# Minibinder design review: an activator of Hsp90 ATPase homologue 1/2-like domain

The chemical problem at this site was how to cover nonpolar side chains set among many charged ones. The target, an Activator of Hsp90 ATPase homologue 1/2-like C-terminal domain-containing protein, presented aromatic and aliphatic residues on its strands, bordered by loops rich in acids, glycine and proline. Burying nonpolar surface generally helps binding, but any carboxylate or backbone group that loses water along the way needs a new partner.

Target sequence: MRIRTEVLIDAPLDVVWRAFNDPAEITQWDASDDWRTTWASNDLRVGGLLRLRIEPRHGEAGFDFAATYTWVEPMRRIDWRMEDGRHVRVDFRETGAGVMVNQAFDAEAVPSIEEQYRDWQDVLESFACHAAAIAERAGTGGRGRAPPARTPPRGI

Starting design, a helical minibinder of 94 residues: SEEERKRLAKELLEILDEAEKKGREKIKDPKKRKKFLEDIKKMKELVKKHGNVEVISMQYLMRAYLKYMKYGSAKDGLELYLKAQKIKEEARRQ

Modelled complex:
Amino acid sequence: MRIRTEVLIDAPLDVVWRAFNDPAEITQWDASDDWRTTWASNDLRVGGLLRLRIEPRHGEAGFDFAATYTWVEPMRRIDWRMEDGRHVRVDFRETGAGVMVNQAFDAEAVPSIEEQYRDWQDVLESFACHAAAIAERAGTGGRGRAPPARTPPRGI
Amino acid sequence: SEEERKRLAKELLEILDEAEKKGREKIKDPKKRKKFLEDIKKMKELVKKHGNVEVISMQYLMRAYLKYMKYGSAKDGLELYLKAQKIKEEARRQ
Repeated sequence: MRIRTEVLIDAPLDVVWRAFNDPAEITQWDASDDWRTTWASNDLRVGGLLRLRIEPRHGEAGFDFAATYTWVEPMRRIDWRMEDGRHVRVDFRETGAGVMVNQAFDAEAVPSIEEQYRDWQDVLESFACHAAAIAERAGTGGRGRAPPARTPPRGI
Repeated sequence: SEEERKRLAKELLEILDEAEKKGREKIKDPKKRKKFLEDIKKMKELVKKHGNVEVISMQYLMRAYLKYMKYGSAKDGLELYLKAQKIKEEARRQ
């Protein structure tokens, strides 16, 4: 089963693409109230690795995440496959109101579909806020608004 | 090997049993306790059904740990999480 999330981002496409994929950017938005990505690296090409260190905001421990890119189409689409074989697709599309980012991923067996949606949608909305803020500071503010936030945190 | 997968699944189930017991004892808020125990029960059911640990993602394990740390006991939660992580890492080397 695939779960779909989306946001509309008031920022230029190149800003959105870079914010999503640059490891220095990823560590600023890939987070929730309870955890954050503290380190990231990627080789953004088919067969390249996406690697993240994900840690709780309070306490110790965490885990290393890894995935392999299976599709890379600059400014338009990326796909990656996680270690358990689950697949993620992300599409980037310019519109008159901003950049629409659509995310589709294979669901885990648990938790519930609704809980997984909320987790992934919240992180995507965090990303949208981050990208829009970059655009505003650079004076390149866009043509629309990010949708309202709905729930916290991301699942991967 | 299939034997190794079953051994690791059994070990993870033992850790989840301990998490369930500690959640019942240490999480005071009834709503938070119920949700945590339901998550642990679902994890146990999946491991039993599939006979392996790969069916439970590290993200799901970390989320359960974070709930327990927040609503129960941080020391007990960390210990259980590290044990589960070691089992998952051992399974990846298989």

All structures and binding outcomes described here were computed, and none was measured. Each variant carried one edit and was compared with the baseline, the best design up to that point.

## Helix 3 and the loop leading into it

With Leu66Arg in place, predicted binding was weaker than for the baseline. In the starting design, Leu66 on binder helix 3 lay against target Asp34 and Pro56. Arginine might in principle have paired with the aspartate, but the variant could not be placed reliably on the target. One inference was that a compact nonpolar side chain suited the proline ring better than a long, charged one. Leucine stayed.

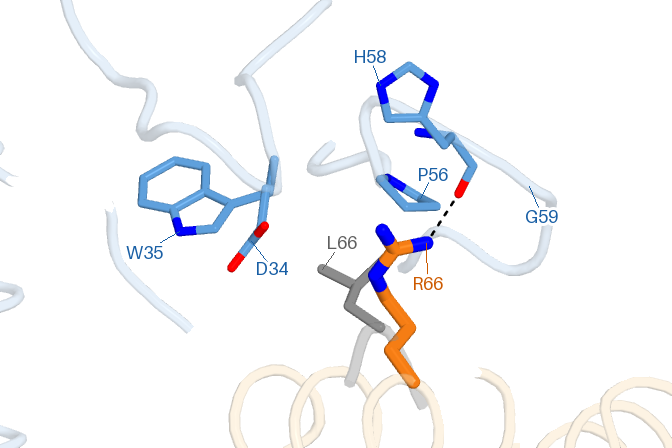
Leu66Arg is shown with the old side chain in gray, the new one in orange, and target Asp34, Trp35, Pro56 and His58 in blue. These views use one predicted model apiece and draw its polar contacts as dashes; some don't hold up in repeat predictions, and the text doesn't count them.

Ser57Tyr seemed to hurt predicted binding badly. Binder Ser57, in the loop before helix 3, had made a hydrogen bond to target Glu108, while the tyrosine variant gave no dependable binding geometry. Both residues carry a hydroxyl, but tyrosine holds it much farther from the backbone on a bulky ring, so it probably could not reproduce the short link.

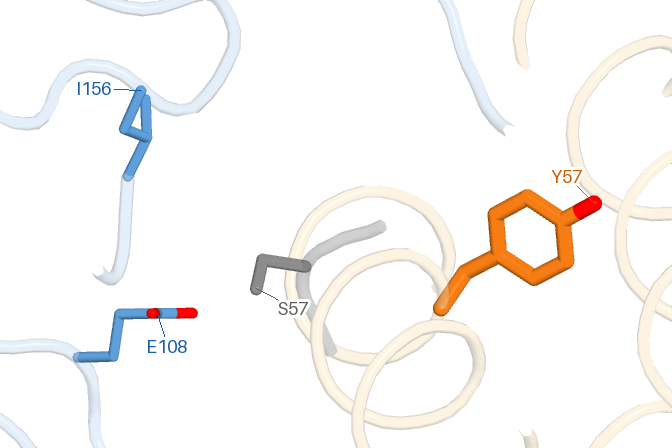
Ser57Tyr is laid onto the earlier design's pose, beside target Glu108 and Ile156.

Ile56Tyr, in the same binder loop, strongly disfavored binding in the model. Ile56 had no persistent contact with the target, and the variant's placement was uncertain, so contacts did not explain the loss. The isoleucine may have helped to shape the binder's own loop, and it was retained.

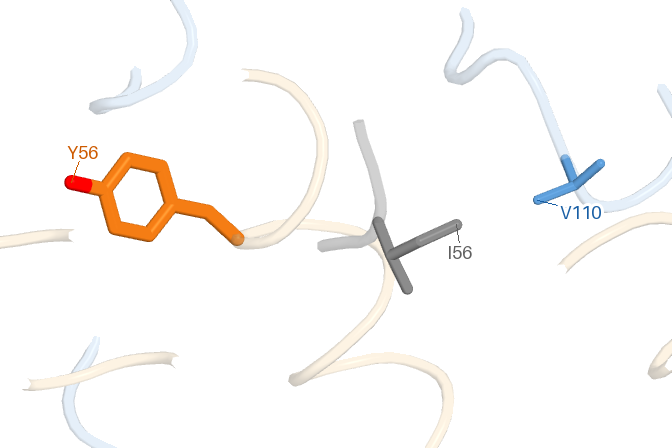
Ile56Tyr is overlaid on the earlier design's pose, with target Val110 drawn.

For Gln59Met, the predicted change in binding was a decrease. Gln59, near the start of binder helix 3, had rested against target Phe63. Methionine is usually a good partner for an aromatic ring, yet no trustworthy complex emerged. This suggested that the polar amide of glutamine contributed something beyond simple packing.

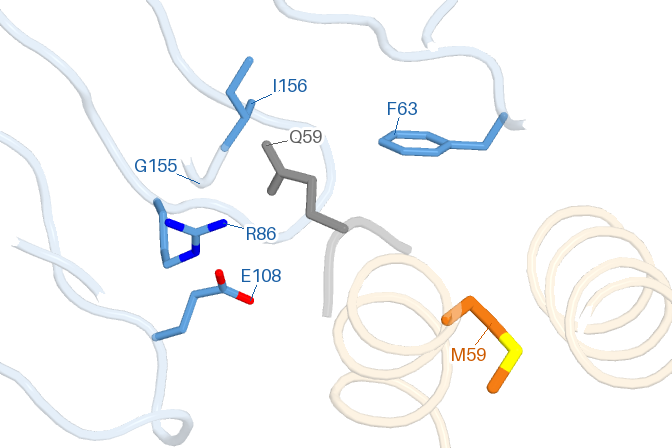
Gln59Met is laid onto the earlier design's pose, among target Phe63, Arg86, Glu108 and Ile156.

Given Gln59Ile instead, the binder was expected to bind far worse than the baseline. The complex was again too uncertain to say what became of the contact with target Phe63. Isoleucine also lacks the amide, and its branch close to the backbone may have added crowding in the helix. Neither nonpolar replacement matched glutamine, which stayed.

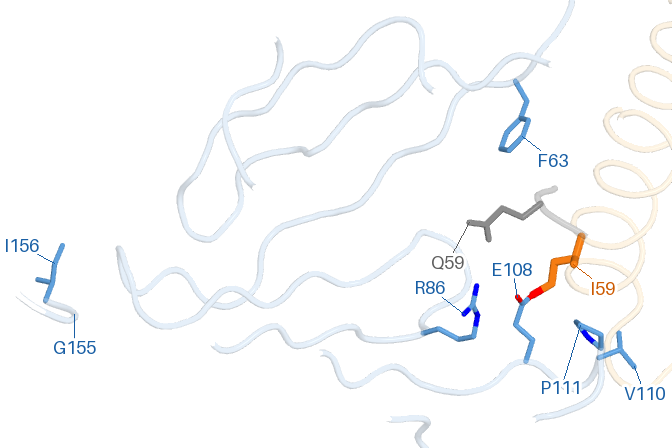
Gln59Ile appears with target Phe63, Arg86, Glu108, Val110 and Pro111.

When Met58Leu was made, the binder was predicted to bind the target worse. Binder Met58 had also leaned on target Phe63, and the leucine variant had no well-defined position on the target. Since both side chains are nonpolar and similar in size, shape was the likelier cause: unbranched methionine can bend around a ring in ways that leucine cannot.

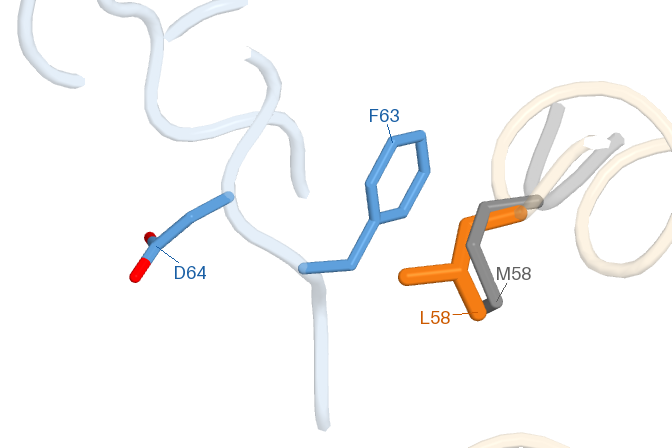
Met58Leu is shown beside target Phe63 and Asp64.

## The target's strands and glycine-rich loop

With Tyr81Val in place, modelled binding was weaker than for the baseline, which was still the starting design. Tyr81, on binder helix 4, had covered target Ala61 and Gly62 and formed a hydrogen bond to the Gly62 backbone. No reliable contacts could be assigned to the valine. The edit removed ring and hydroxyl together, so this variant alone could not tell which loss mattered.

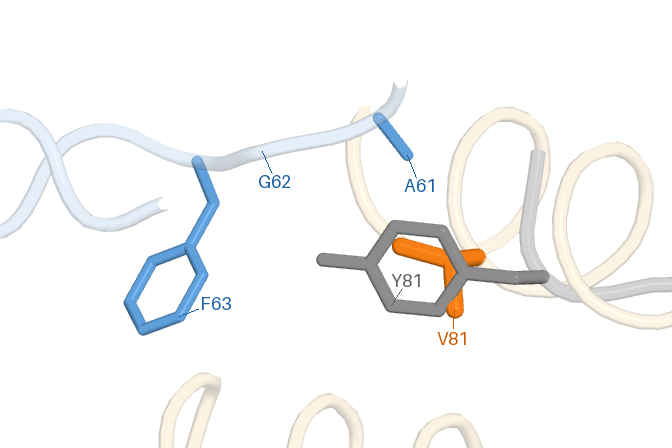
Tyr81Val is drawn with target Ala61, Gly62 and Phe63.

Met62Phe seemed to help predicted binding greatly. Met62, on binder helix 3, had touched target Trp35, Ile54 and Phe63. Phenylalanine kept those partners and also reached target Glu55, Pro56 and Gly62, although binder Leu66 lost its contact with target Asp34. The broad, rigid ring probably filled this largely nonpolar patch more completely and gave the target's aromatic residues an aromatic partner. The edit was carried forward into the new baseline.

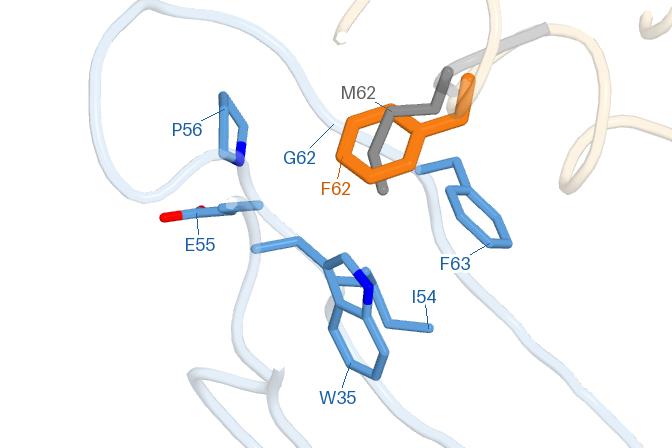
Met62Phe is shown among target Trp35, Ile54, Glu55, Pro56, Gly62 and Phe63.

## Helix 2 and the length of helix 3

Lys42Phe, on binder helix 2, disfavored binding in the prediction. Lysine had lain against target Val110, and phenylalanine did the same without gaining another partner, so the contacts offered no explanation. Possibly the hydrocarbon stem of lysine already covered the valine adequately while its charged tip suited the nearby solvent. Lysine was kept.

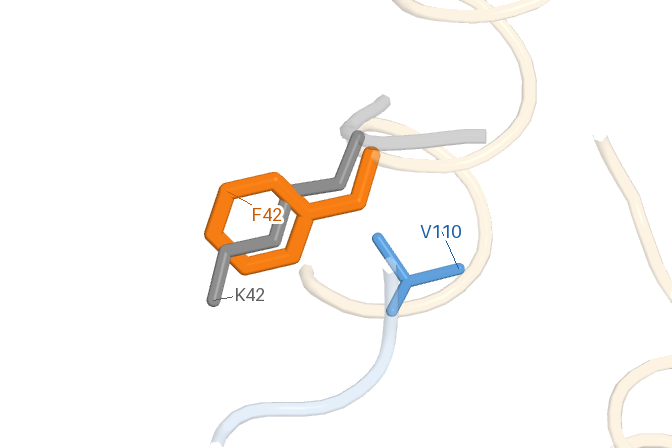
Lys42Phe appears next to target Val110.

Tyr65Asn brought a decrease in computed binding. Binder Tyr65 had reached from helix 3 to hydrogen-bond with the backbone of target Glu60, whereas asparagine made no lasting contact. Binder Leu66 regained its contact with target Asp34, but the variant still fell short. Asparagine can form hydrogen bonds too, so the likely problem was that it was too short to reach the loop.

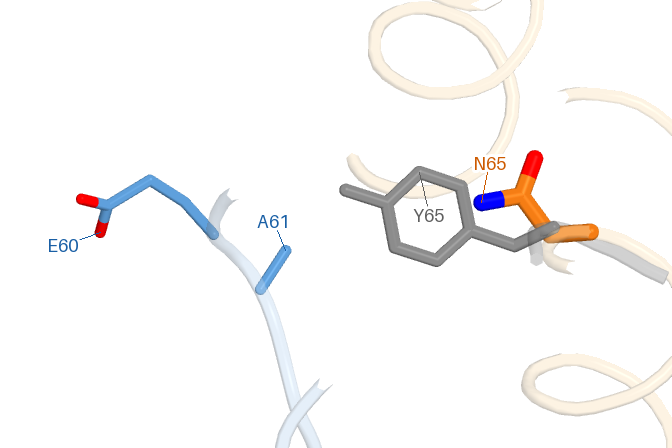
Tyr65Asn is shown with target Glu60 and Ala61.

Given Lys70Ser, the binder was expected to bind about as well as the baseline. Lys70, toward the end of binder helix 3, had formed a salt bridge with target Asp34, and serine had no steady partner. The bridge apparently added little net benefit, as is common when charged groups can be well solvated on their own. The baseline kept its lysine.

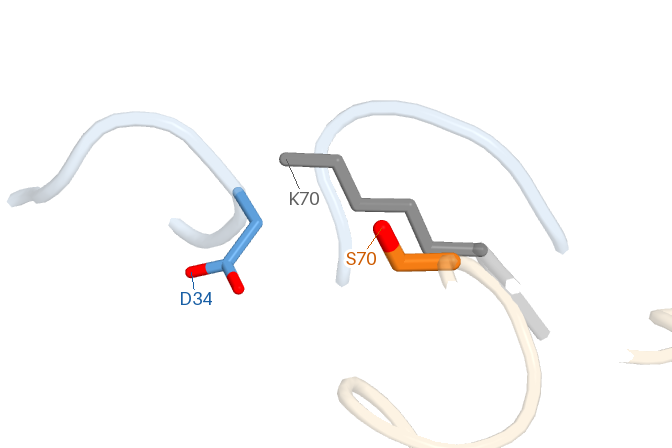
Lys70Ser is drawn beside target Asp34.

When Phe62Lys was made, the binder was predicted to bind far worse. Binder Phe62 had been in contact with target Trp35, Ile54, Glu55, Pro56, Gly62 and Phe63, and with lysine there the model settled on no convincing complex. The edit presumably cost both the ring's packing and the penalty of bringing a charge onto nonpolar surface, however acidic the surroundings were.

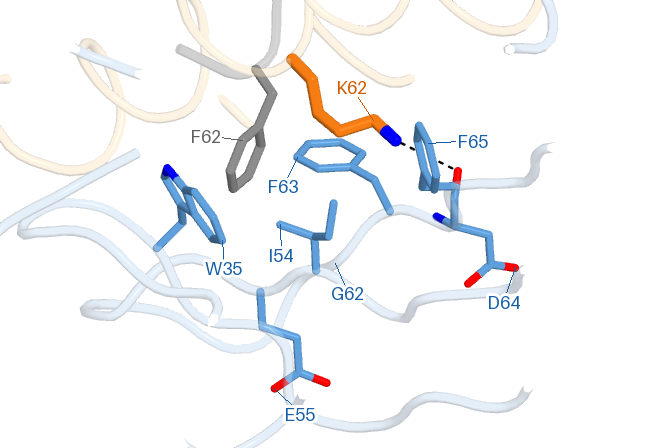
Phe62Lys appears among target Trp35, Ile54, Glu55, Phe63 and Phe65.

With Lys70Met in place, predicted binding was weaker than for the baseline. Methionine still touched target Asp34, but plain packing replaced the salt bridge. Because serine had given up the same bridge with little effect, the missing charge was not a sufficient explanation. More plausibly, methionine screened the carboxylate from water without offering a polar partner, whereas the small serine left it solvated.

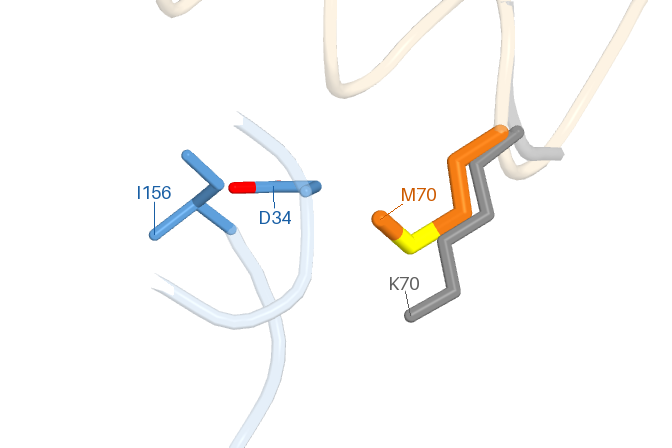
Lys70Met is shown with target Asp34 and Ile156.

## Binder residues facing the target's loops

Tyr81Phe seemed to help predicted binding. The binder's tyrosine had touched target Ala61 and hydrogen-bonded to the Gly62 backbone. Phenylalanine gave up that bond and lay against both residues, while binder Asp39 gained a contact with target Val110. Read alongside Tyr81Val, this suggested that the ring was the useful part, since a flat face can sit closely on such small residues. The hydroxyl may not have repaid the cost of leaving water. Phe81 joined Phe62 in the baseline.

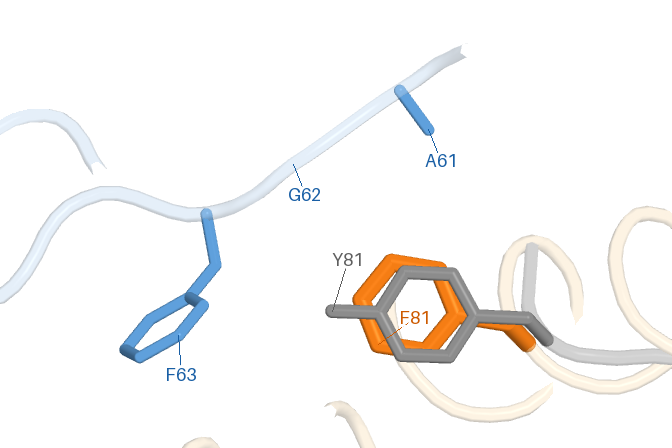
Tyr81Phe is drawn against target Ala61, Gly62 and Phe63.

Tyr60Phe, within binder helix 3, favored binding in the model. Both rings rested on target Val110, and the only contact gained elsewhere put binder Lys70 near the like-charged target Arg154, which would not be expected to help. The contacts therefore did not account for the improvement, although a ring without a hydroxyl may have been easier to bury beside the valine. This edit was also carried forward.

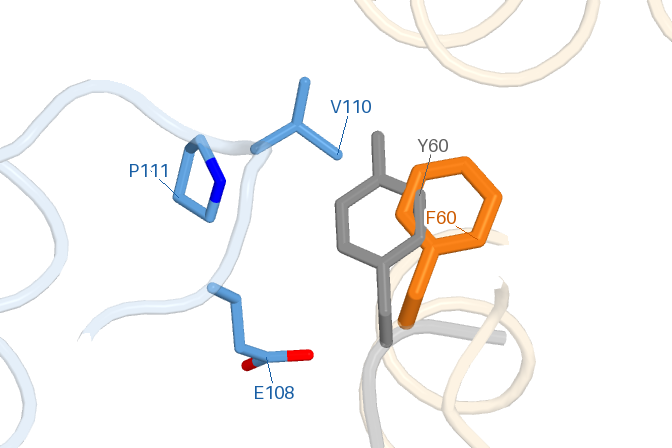
Tyr60Phe appears with target Glu108, Val110 and Pro111.

Ser57Tyr, made this time on the updated baseline, produced a large decrease in predicted binding. The hydrogen bond from binder Ser57 to target Glu108 disappeared, and tyrosine lay against target Asp84 instead. Binder Lys70 was no longer close to target Arg154, but any relief from that was outweighed. A large loss in both backgrounds supported the inference that this position needed a small polar residue, so serine stayed.

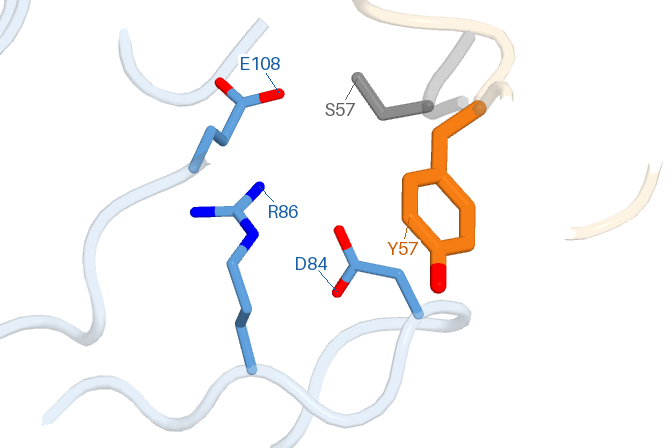
Ser57Tyr is shown beside target Asp84, Arg86 and Glu108.

## The interface as a whole

The best design overall was Tyr60Phe/Met62Phe/Tyr81Phe. It was predicted to bind far better than the starting design, and its interface was modelled with confidence.

Final sequence: SEEERKRLAKELLEILDEAEKKGREKIKDPKKRKKFLEDIKKMKELVKKHGNVEVISMQFLFRAYLKYMKYGSAKDGLELFLKAQKIKEEARRQ

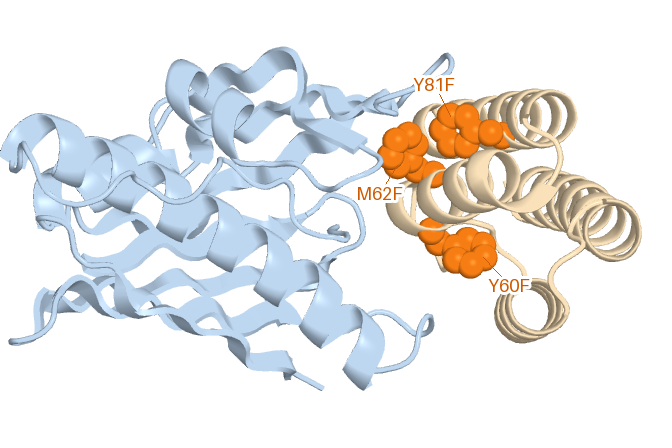
The whole final complex is shown with the target in pale blue, the binder in pale orange, and the side chains changed by Tyr60Phe/Met62Phe/Tyr81Phe as orange spheres.

Binder helix 3 carried most of the modelled interface, and the predictions favored an aromatic anchor at position 62, facing target Trp35, Ile54, Pro56 and Phe63. Phenylalanine there fared far better than methionine or lysine. They also favored phenylalanine over tyrosine at binder position 60, against target Val110, and at position 81, over target Ala61 and Gly62. Around those rings, the preferred binder residues among those tried were flexible Met58 and polar Gln59 against target Phe63, nonpolar Leu66 against target Trp35 and Pro56, and Lys42 against target Val110.

For polar contacts, the predictions favored side chains of matching reach: short binder Ser57 for target Glu108, and long binder Tyr65 for the backbone of target Glu60. Binder position 70 accepted lysine or serine, and in the final complex the lysine paired with target Asp33. Binder Lys35 and Arg63 formed salt bridges with target Glu115 and Glu108 respectively, and binder Gln85 hydrogen-bonded to the backbone of target Gly62, but no variant tested their importance.

On the binder, the predictions argued against tyrosine at loop positions 56 and 57, positive charge at 62 or 66, and short side chains at 65 or 81. They also argued against adding hydrophobicity indiscriminately, since nonpolar replacements at 42, 59 and 70 all fared worse. What they favored was aromatic surface fitted to the target's nonpolar patches, with polar side chains preserved along its acidic border.